# Substitutions in a minibinder against profilin

The target is profilin from Sauria: MSGWAPYVETLLADGTCQDAAIVGYRDTPAVWAAAPGKTFANITAAEVSALVGKERGPLLVNGLTLGGLRCSVIRDSLLVEGEHSMDLRTKSAAGAPTFNITATITNKTIVLVMGKEGVHGGCVNKKCYEMANHLRRSQY

The starting design is a 66-residue minibinder: DLLEEMLAVAGDDPEALAVYRRARRNFALFQGWAGLYPPEETRRVREQYLRVFREIVEEMRRRRRQ

In silico complex, binder last:
């Protein structure tokens, strides 16, 4: 998806995030662009379907996976009109670092960003939200 | 309050207790973050957790009656 690669590059440009992706969730869910060799590049159609699924309760308790990586849901407003965002945190074995993730949804896409170790969730959220707003203004 | 009720209804059922422990941990994680968001959004997300917890308690009770 070469046309979407610049958006991923923009999300990663300031060095605060370690992974980013643009994902299509309609019809045939797929990763349109992602950081090469990172977790989000491995996101599956089933994971996308779970992320946008109508039943939100199980996500708050059981979490989900993204590219096979287990995540807890911190805040779920993904399908809430006017908010369109979700914050997650990766799970890890004892002692391994965990990272903050924000997902935002637009008419055609989901924008995902994962912060580096120690990067505050608010920073990750703002970056993701601003990109999604940009895409919405471009009719995506 | 709802987490205490959930624990009580779970009793000695290992699967129900696992659900309780996950719910408790996830809610604590949210509470540690709640000050980062506007109060109105924090309130709405807290209400979302409470609705989910109530649904879980009701399901546990239904299974005990079956």
């Amino acid at each position: 998806m070469s046309g979407w690669a610049p958006y991923v590059e923009t999300l990663l440009a300031d060095g605060t995030c370690q992974d980013a992706a643009i994902v299509g969730y309609r019809d045939t869910p797929a990763v349109w662009a992602a950081a090469p060799g990172k977790t989000f590049a491995n996101i599956t159609a089933a994971e996308v379907s779970a992320l946008v699924g109508k039943e939100r309760g199980p996500l708050l308790v059981n979490g989900l996976t993204l590219g096979g990586l287990r995540c807890s849901v911190i805040r779920d407003s993904l399908l809430v009109e006017g908010e369109h965002s979700m914050d997650l945190r990766t799970k890890s074995a004892a002692g391994a670092p965990t990272f903050n993730i924000t997902a935002t949804i637009t008419n055609k896409t989901i924008v995902l960003v994962m912060g580096k170790e120690g990067v505050h969730g608010g920073c990750v959220n703002k970056k993701c939200y601003e990109m999604a707003n940009h895409l919405r203004r471009s009719q995506y | 309050d709802l987490l205490e009720e959930m624990l009580a209804v779970a009793g000695d059922d290992p699967e129900a207790l696992a659900v309780y422990r996950r719910a408790r941990r996830n809610f604590a994680l949210f509470q540690g973050w709640a000050g980062l968001y506007p109060p109105e959004e924090t309130r709405r997300v807290r209400e979302q957790y409470l609705r989910v917890f109530r649904e879980i308690v009701e399901e546990m009770r239904r299974r005990r009656r079956q």

All structures and binding changes described here were computed, not measured in the lab.

## Step 1: W33F

In the starting design, the first reference, W33 on helix 2 rested against the target's I74 and G121. W33F left the binder's predicted hold on profilin looser. The variant could not be placed reliably, so lost contact from the smaller ring is only a possible explanation.

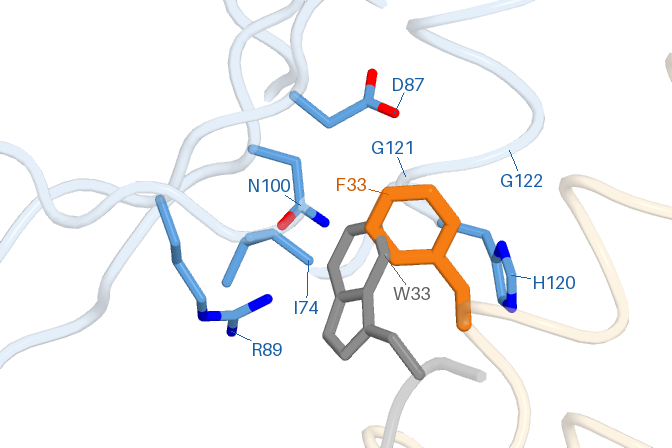
W33F near profilin's I74, D87 and G121, with the old side chain in gray, the new one in orange and target residues in blue. Here and below, any dashes link polar atoms that lie close in one sampled model; the discussion ignores those that don't recur across predictions.

## Step 2: Y37K/R44I

The binder's loop residue Y37 lay against profilin's R75 and hydrogen-bonded to D87. On helix 3, R44 engaged the target's S77, V80 and E83, close to the like charge of R75. When Y37K/R44I was introduced, predicted binding declined. No dependable pose emerged, and either substitution could have removed useful polar contacts.

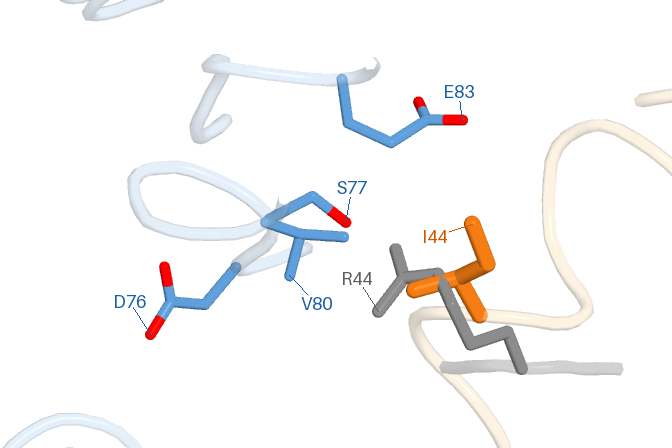
R44I beside profilin's D76, S77, V80 and E83.

## Step 3: R25E/V52A

R25 on helix 2 had no steady target contact, while V52 on helix 3 sat against profilin's G57. For the R25E/V52A variant, the interface was predicted to bind better, and it became the reference.

A52 still met G57, and E25 found no steady partner. Elsewhere, the binder's N26 gained a hydrogen bond to the target's S72, and R44 gained one to the backbone of D76. Alanine may have let the helix settle closer, but neither substitution was tried alone.

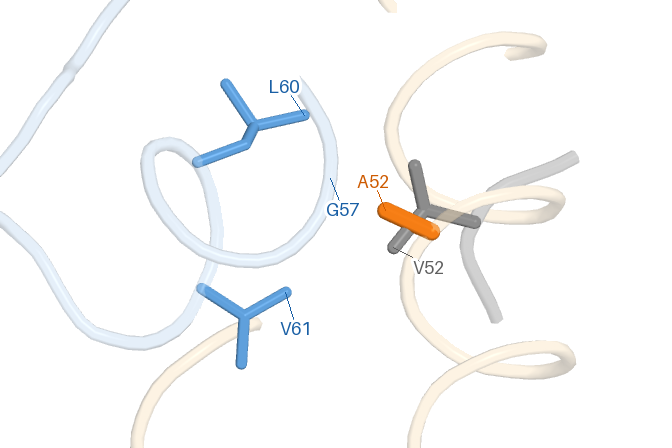
V52A with the target's G57, L60 and V61.

## Step 4: Q48K/Y49M

Q48 and Y49 on helix 3 both leaned on profilin's L60 and hydrogen-bonded to its backbone, Q48 at D76 and Y49 at V73 and I74. The Q48K/Y49M variant was predicted to be a far weaker binder than the reference. Its placement was uncertain. Methionine lacks tyrosine's ring and hydroxyl, a plausible cost, though the lysine may also have contributed.

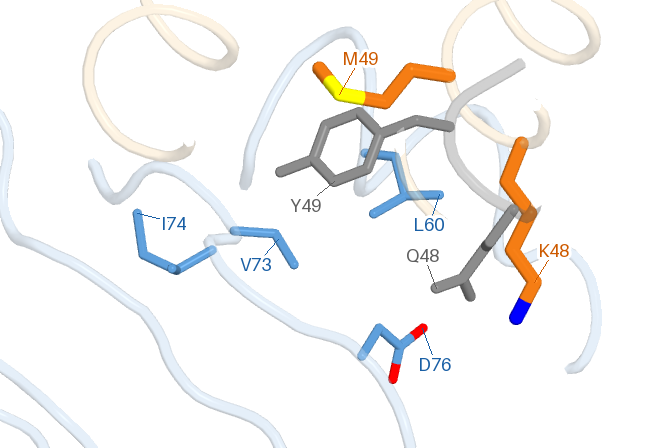
Q48K/Y49M near profilin's L60, V73, I74 and D76.

## Step 5: V19F/W33N

V19 on helix 2 only grazed the target's V61, whereas W33 now touched profilin's I74, D87, N100 and G121. V19F/W33N loosened the modelled hold relative to the reference.

F19 made fuller contact with V61, but N33 scarcely reached I74, and the binder's R44 lost its bond to the target's D76 backbone. Losing the large ring may have outweighed any gain at position 19.

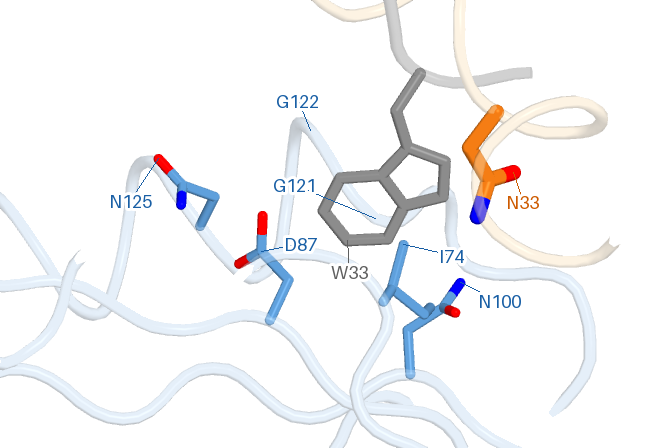
W33N among the target's I74, D87, N100 and G121.

## Step 6: W33F

W33F returned, now on the R25E/V52A background, where the tryptophan spanned profilin's I74, D87, N100 and G121. When it was introduced, computed binding declined.

F33 kept only the I74 contact, and the binder's R44 lost its hydrogen bonds to the target's D76 and S77. In this background, the smaller ring apparently covered too little of the patch.

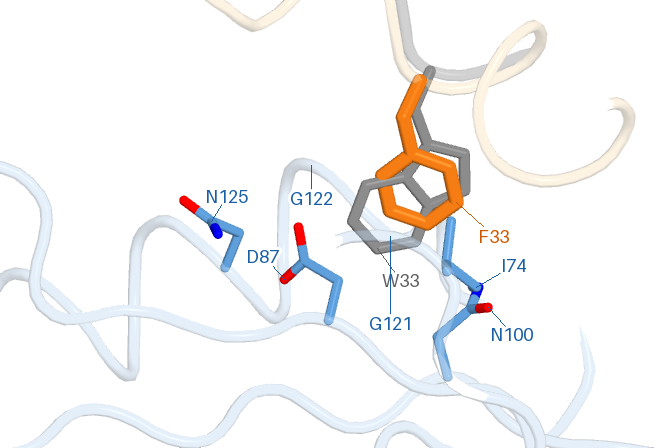
W33F with profilin's I74, D87, N100 and G121.

## Step 7: W33F/I56V

The same substitution at W33 was paired with a shortening of I56, which sat on helix 3 against the target's V61. For W33F/I56V, the interface was predicted to bind better, and both substitutions were carried forward.

F33 again touched only profilin's I74, V56 stayed against V61, and the binder's R44 lost its bond to D76. Comparison with step 6 credits I56V, at least alongside F33. The shorter side chain may have eased the fit of the helices, but the contacts don't show how.

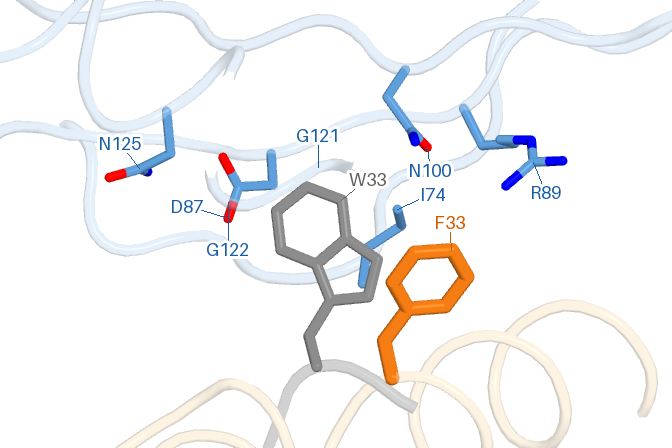
W33F beside the target's I74, D87, R89, N100 and G121.

## Step 8: V19T

The binder's V19 lay at the edge of the interface, brushing profilin's V61. The V19T variant was predicted to be a stronger binder than the reference and took its place.

T19 lightly touched the target's V61 and N62. Threonine is about the size of valine but carries a hydroxyl, which may suit a rim position near an asparagine, although such faint contacts explain little.

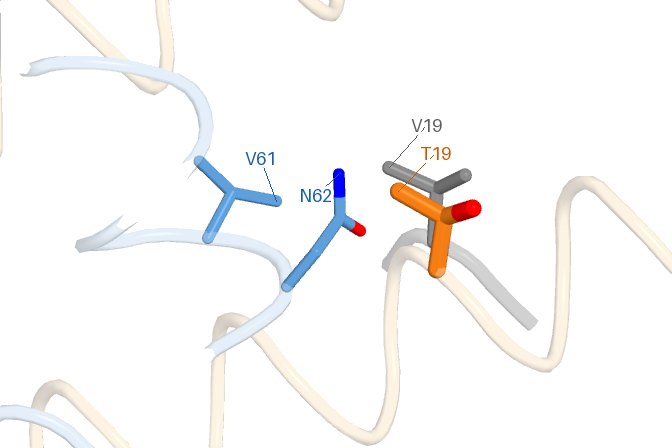
V19T next to profilin's V61 and N62.

## Step 9: R22E/Q48R

R22 on helix 2 hydrogen-bonded to the target's N62, while Q48 touched profilin's L60 and bonded to the D76 backbone. R22E/Q48R left the predicted hold far looser.

The new contacts looked attractive: E22 formed salt bridges with the target's R70 and K91, and R48 bonded to its D76 and S77. However, position 48 no longer touched L60, and the binder's R44 lost its contacts with profilin's S77 and V80. The new arginine may have displaced its neighbour, though the two substitutions cannot be separated.

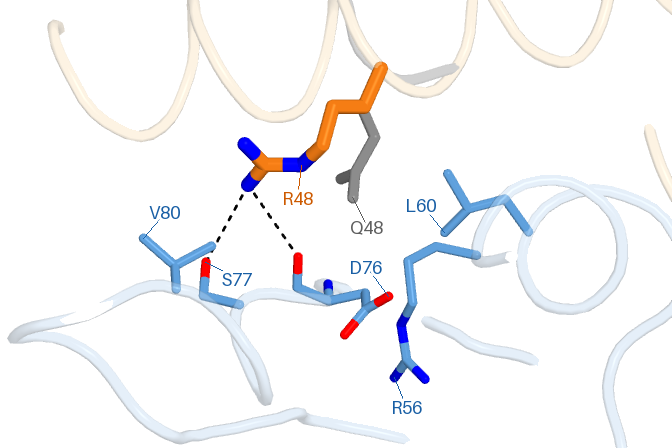
Q48R near the target's L60, D76, S77 and V80.

## Step 10: F30Y

F30 on helix 2 made only glancing contact with profilin's I74. When F30Y was introduced, predicted binding fell sharply.

Y30 touched I74 just as lightly, and the binder's R44 slipped off the target's V80. That hardly accounts for so large a drop, though there may be no room here for an added hydroxyl.

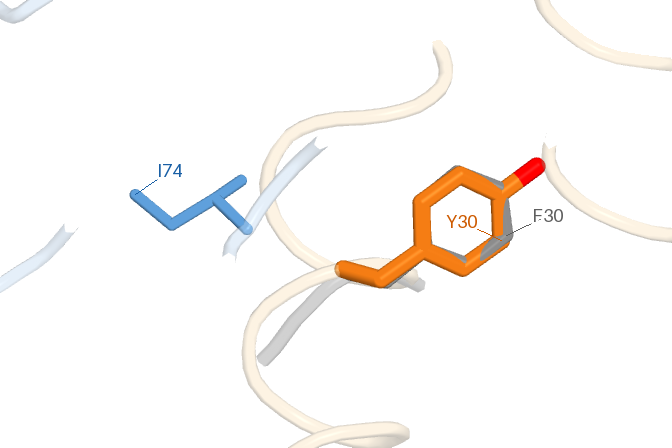
F30Y beside profilin's I74.

## Step 11: A23R/F30W

On helix 2, A23 just reached the target's V61, and F30 skimmed its I74. For A23R/F30W, the interface was expected to bind far worse than the reference. No trustworthy arrangement of the complex emerged. Both substitutions added bulk, so crowding is a reasonable guess, and it would also fit F30Y.

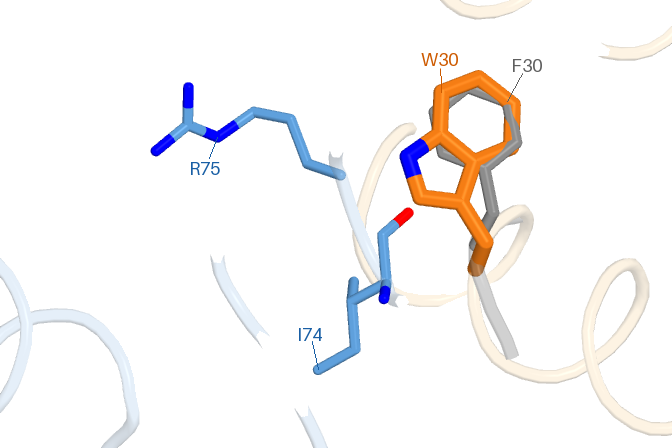
F30W, laid onto the earlier design's pose, near profilin's I74 and R75.

## Step 12: Y37F

The binder's Y37 rested on profilin's R75 and hydrogen-bonded to D87. The Y37F variant was modelled as a weaker binder than the reference.

F37 kept the R75 contact but could not bond to D87. Because only the hydroxyl was removed, that bond was probably useful in this design.

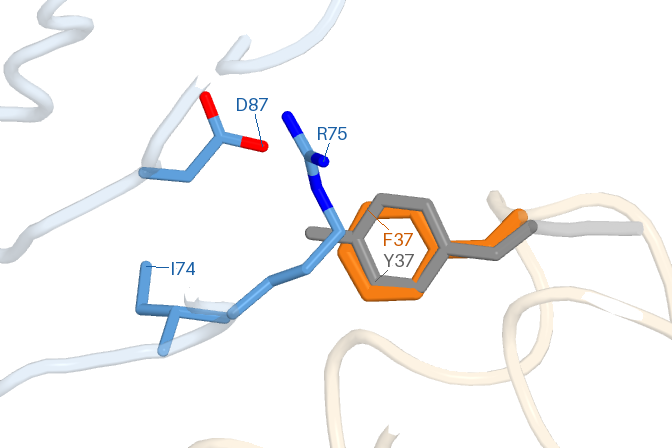
Y37F with the target's I74, R75 and D87.

## Step 13: E41Y

E41 on helix 3 formed a salt bridge with profilin's R75 and a hydrogen bond with S77, while lying against the similarly charged E83. E41Y left the computed hold far looser. The variant had no reliable pose, but losing the charge pairing with R75 and adding a bulky ring probably outweighed any relief from repulsion.

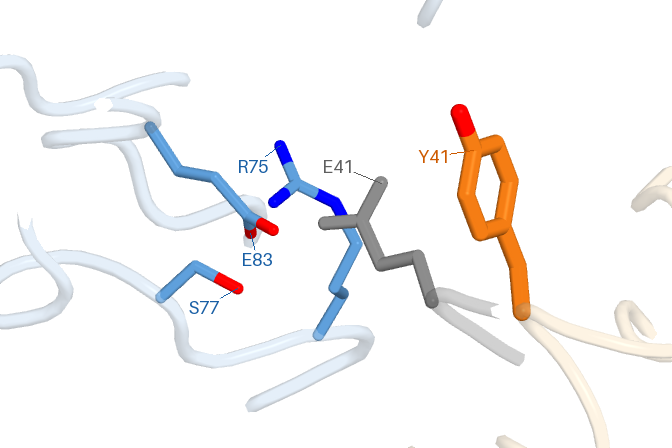
E41Y among profilin's R75, S77 and E83.

## Step 14: L29M

L29 on helix 2 nestled against the target's I74 and R89. When L29M was introduced, predicted binding improved, and the variant became the reference.

M29 lay against profilin's S72 and R89. Along the same helix, R22 gained closer contact with the target's N62, A23 a backbone-to-backbone hydrogen bond with V61, and E25 a salt bridge with K91. In exchange, the binder's N26, Y37 and E41 lost contacts with L60, R75 and S77, respectively. Flexible, unbranched methionine may have let helix 2 sit more snugly.

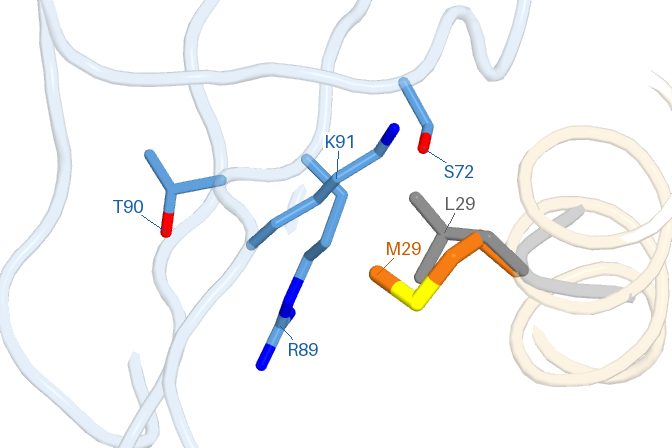
L29M, with the old binder laid onto the new pose, near profilin's S72, R89 and K91.

## Step 15: N26W/Q48R

N26 on helix 2 hydrogen-bonded to the target's S72 and K91 and to the backbone of V61 and N62. The binder's Q48 bonded to profilin's D76 backbone. For N26W/Q48R, the interface was predicted to bind far worse.

The binder could not be positioned with confidence. Tryptophan seems unlikely to reproduce asparagine's compact polar network, but Q48R was also present in the large decline at step 9, so either could be responsible.

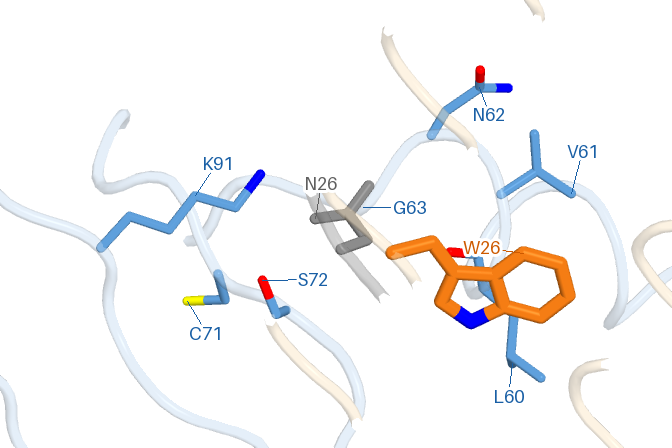
N26W, laid onto the earlier design's pose, among profilin's V61, N62, S72 and K91.

## Step 16: Y49L

The binder's Y49 pressed against profilin's L60 and hydrogen-bonded to the V73 backbone. The Y49L variant was predicted to be a far weaker binder than the reference. Its pose was unresolved. Like methionine in step 4, leucine is hydrophobic but has neither ring nor hydroxyl, suggesting that greasy contact alone is not enough here.

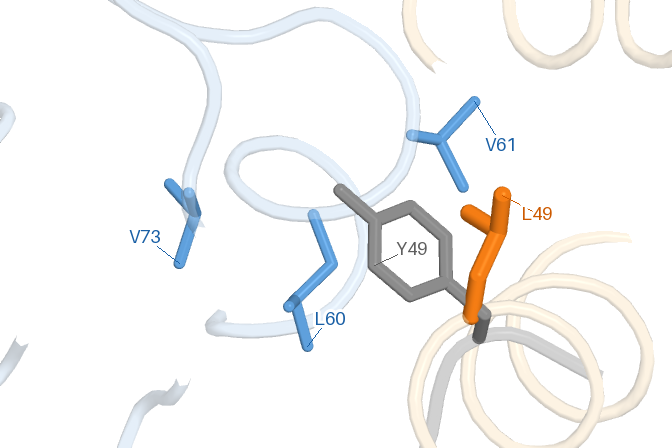
Y49L beside the target's L60, V61 and V73.

## The final design

The best design came from step 14 and carried V19T/R25E/L29M/W33F/V52A/I56V. It had a confidently modelled interface and was predicted to bind far better than the start.

Its sequence: DLLEEMLAVAGDDPEALATYRRARENFAMFQGFAGLYPPEETRRVREQYLRAFREVVEEMRRRRRQ

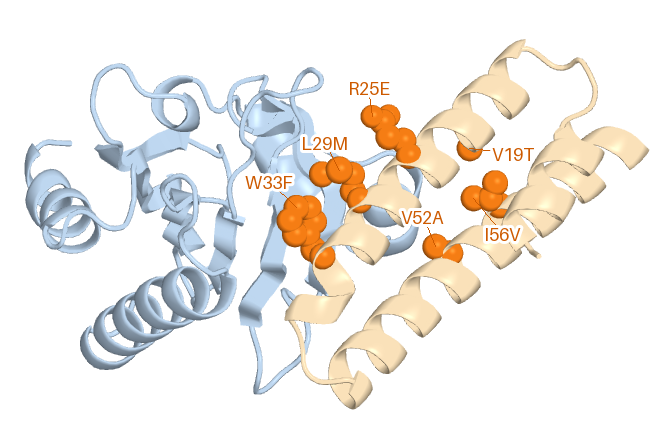
The final complex, with profilin in pale blue, the binder in pale orange and the side chains that differ from the start as orange spheres.

## What profilin wants from a binder

The predictions favor a binder that combines polar anchors with modestly sized hydrophobic groups. On helix 3, the best-supported anchors are Y49, which rests on the target's L60 and bonds to the V73 backbone, and E41, whose negative charge pairs with profilin's R75. In the binder's loop, tyrosine was preferred to phenylalanine at 37, although in the final model it lay against the target's I74 without its earlier bond to D87.

On helix 2, the modelled interface relies on polar R22, E25 and N26 to engage profilin's N62, S72 and K91, and on flexible M29 to cover its S72 and R89. Position 33 appears to suit an aromatic ring against the target's I74, with phenylalanine coming out ahead only alongside I56V. Opposite profilin's G57 and V61, the favored design has compact A52 and V56, with F53 also touching V61.

The predictions argue against replacing the binder's Y49 or E41, or enlarging F30. They also suggest caution with bulk at 23 or 26 and positive charge at 48, though those substitutions were only tried in pairs. New salt bridges did not guarantee better predicted binding, and the gains came mostly from small adjustments around the existing anchors.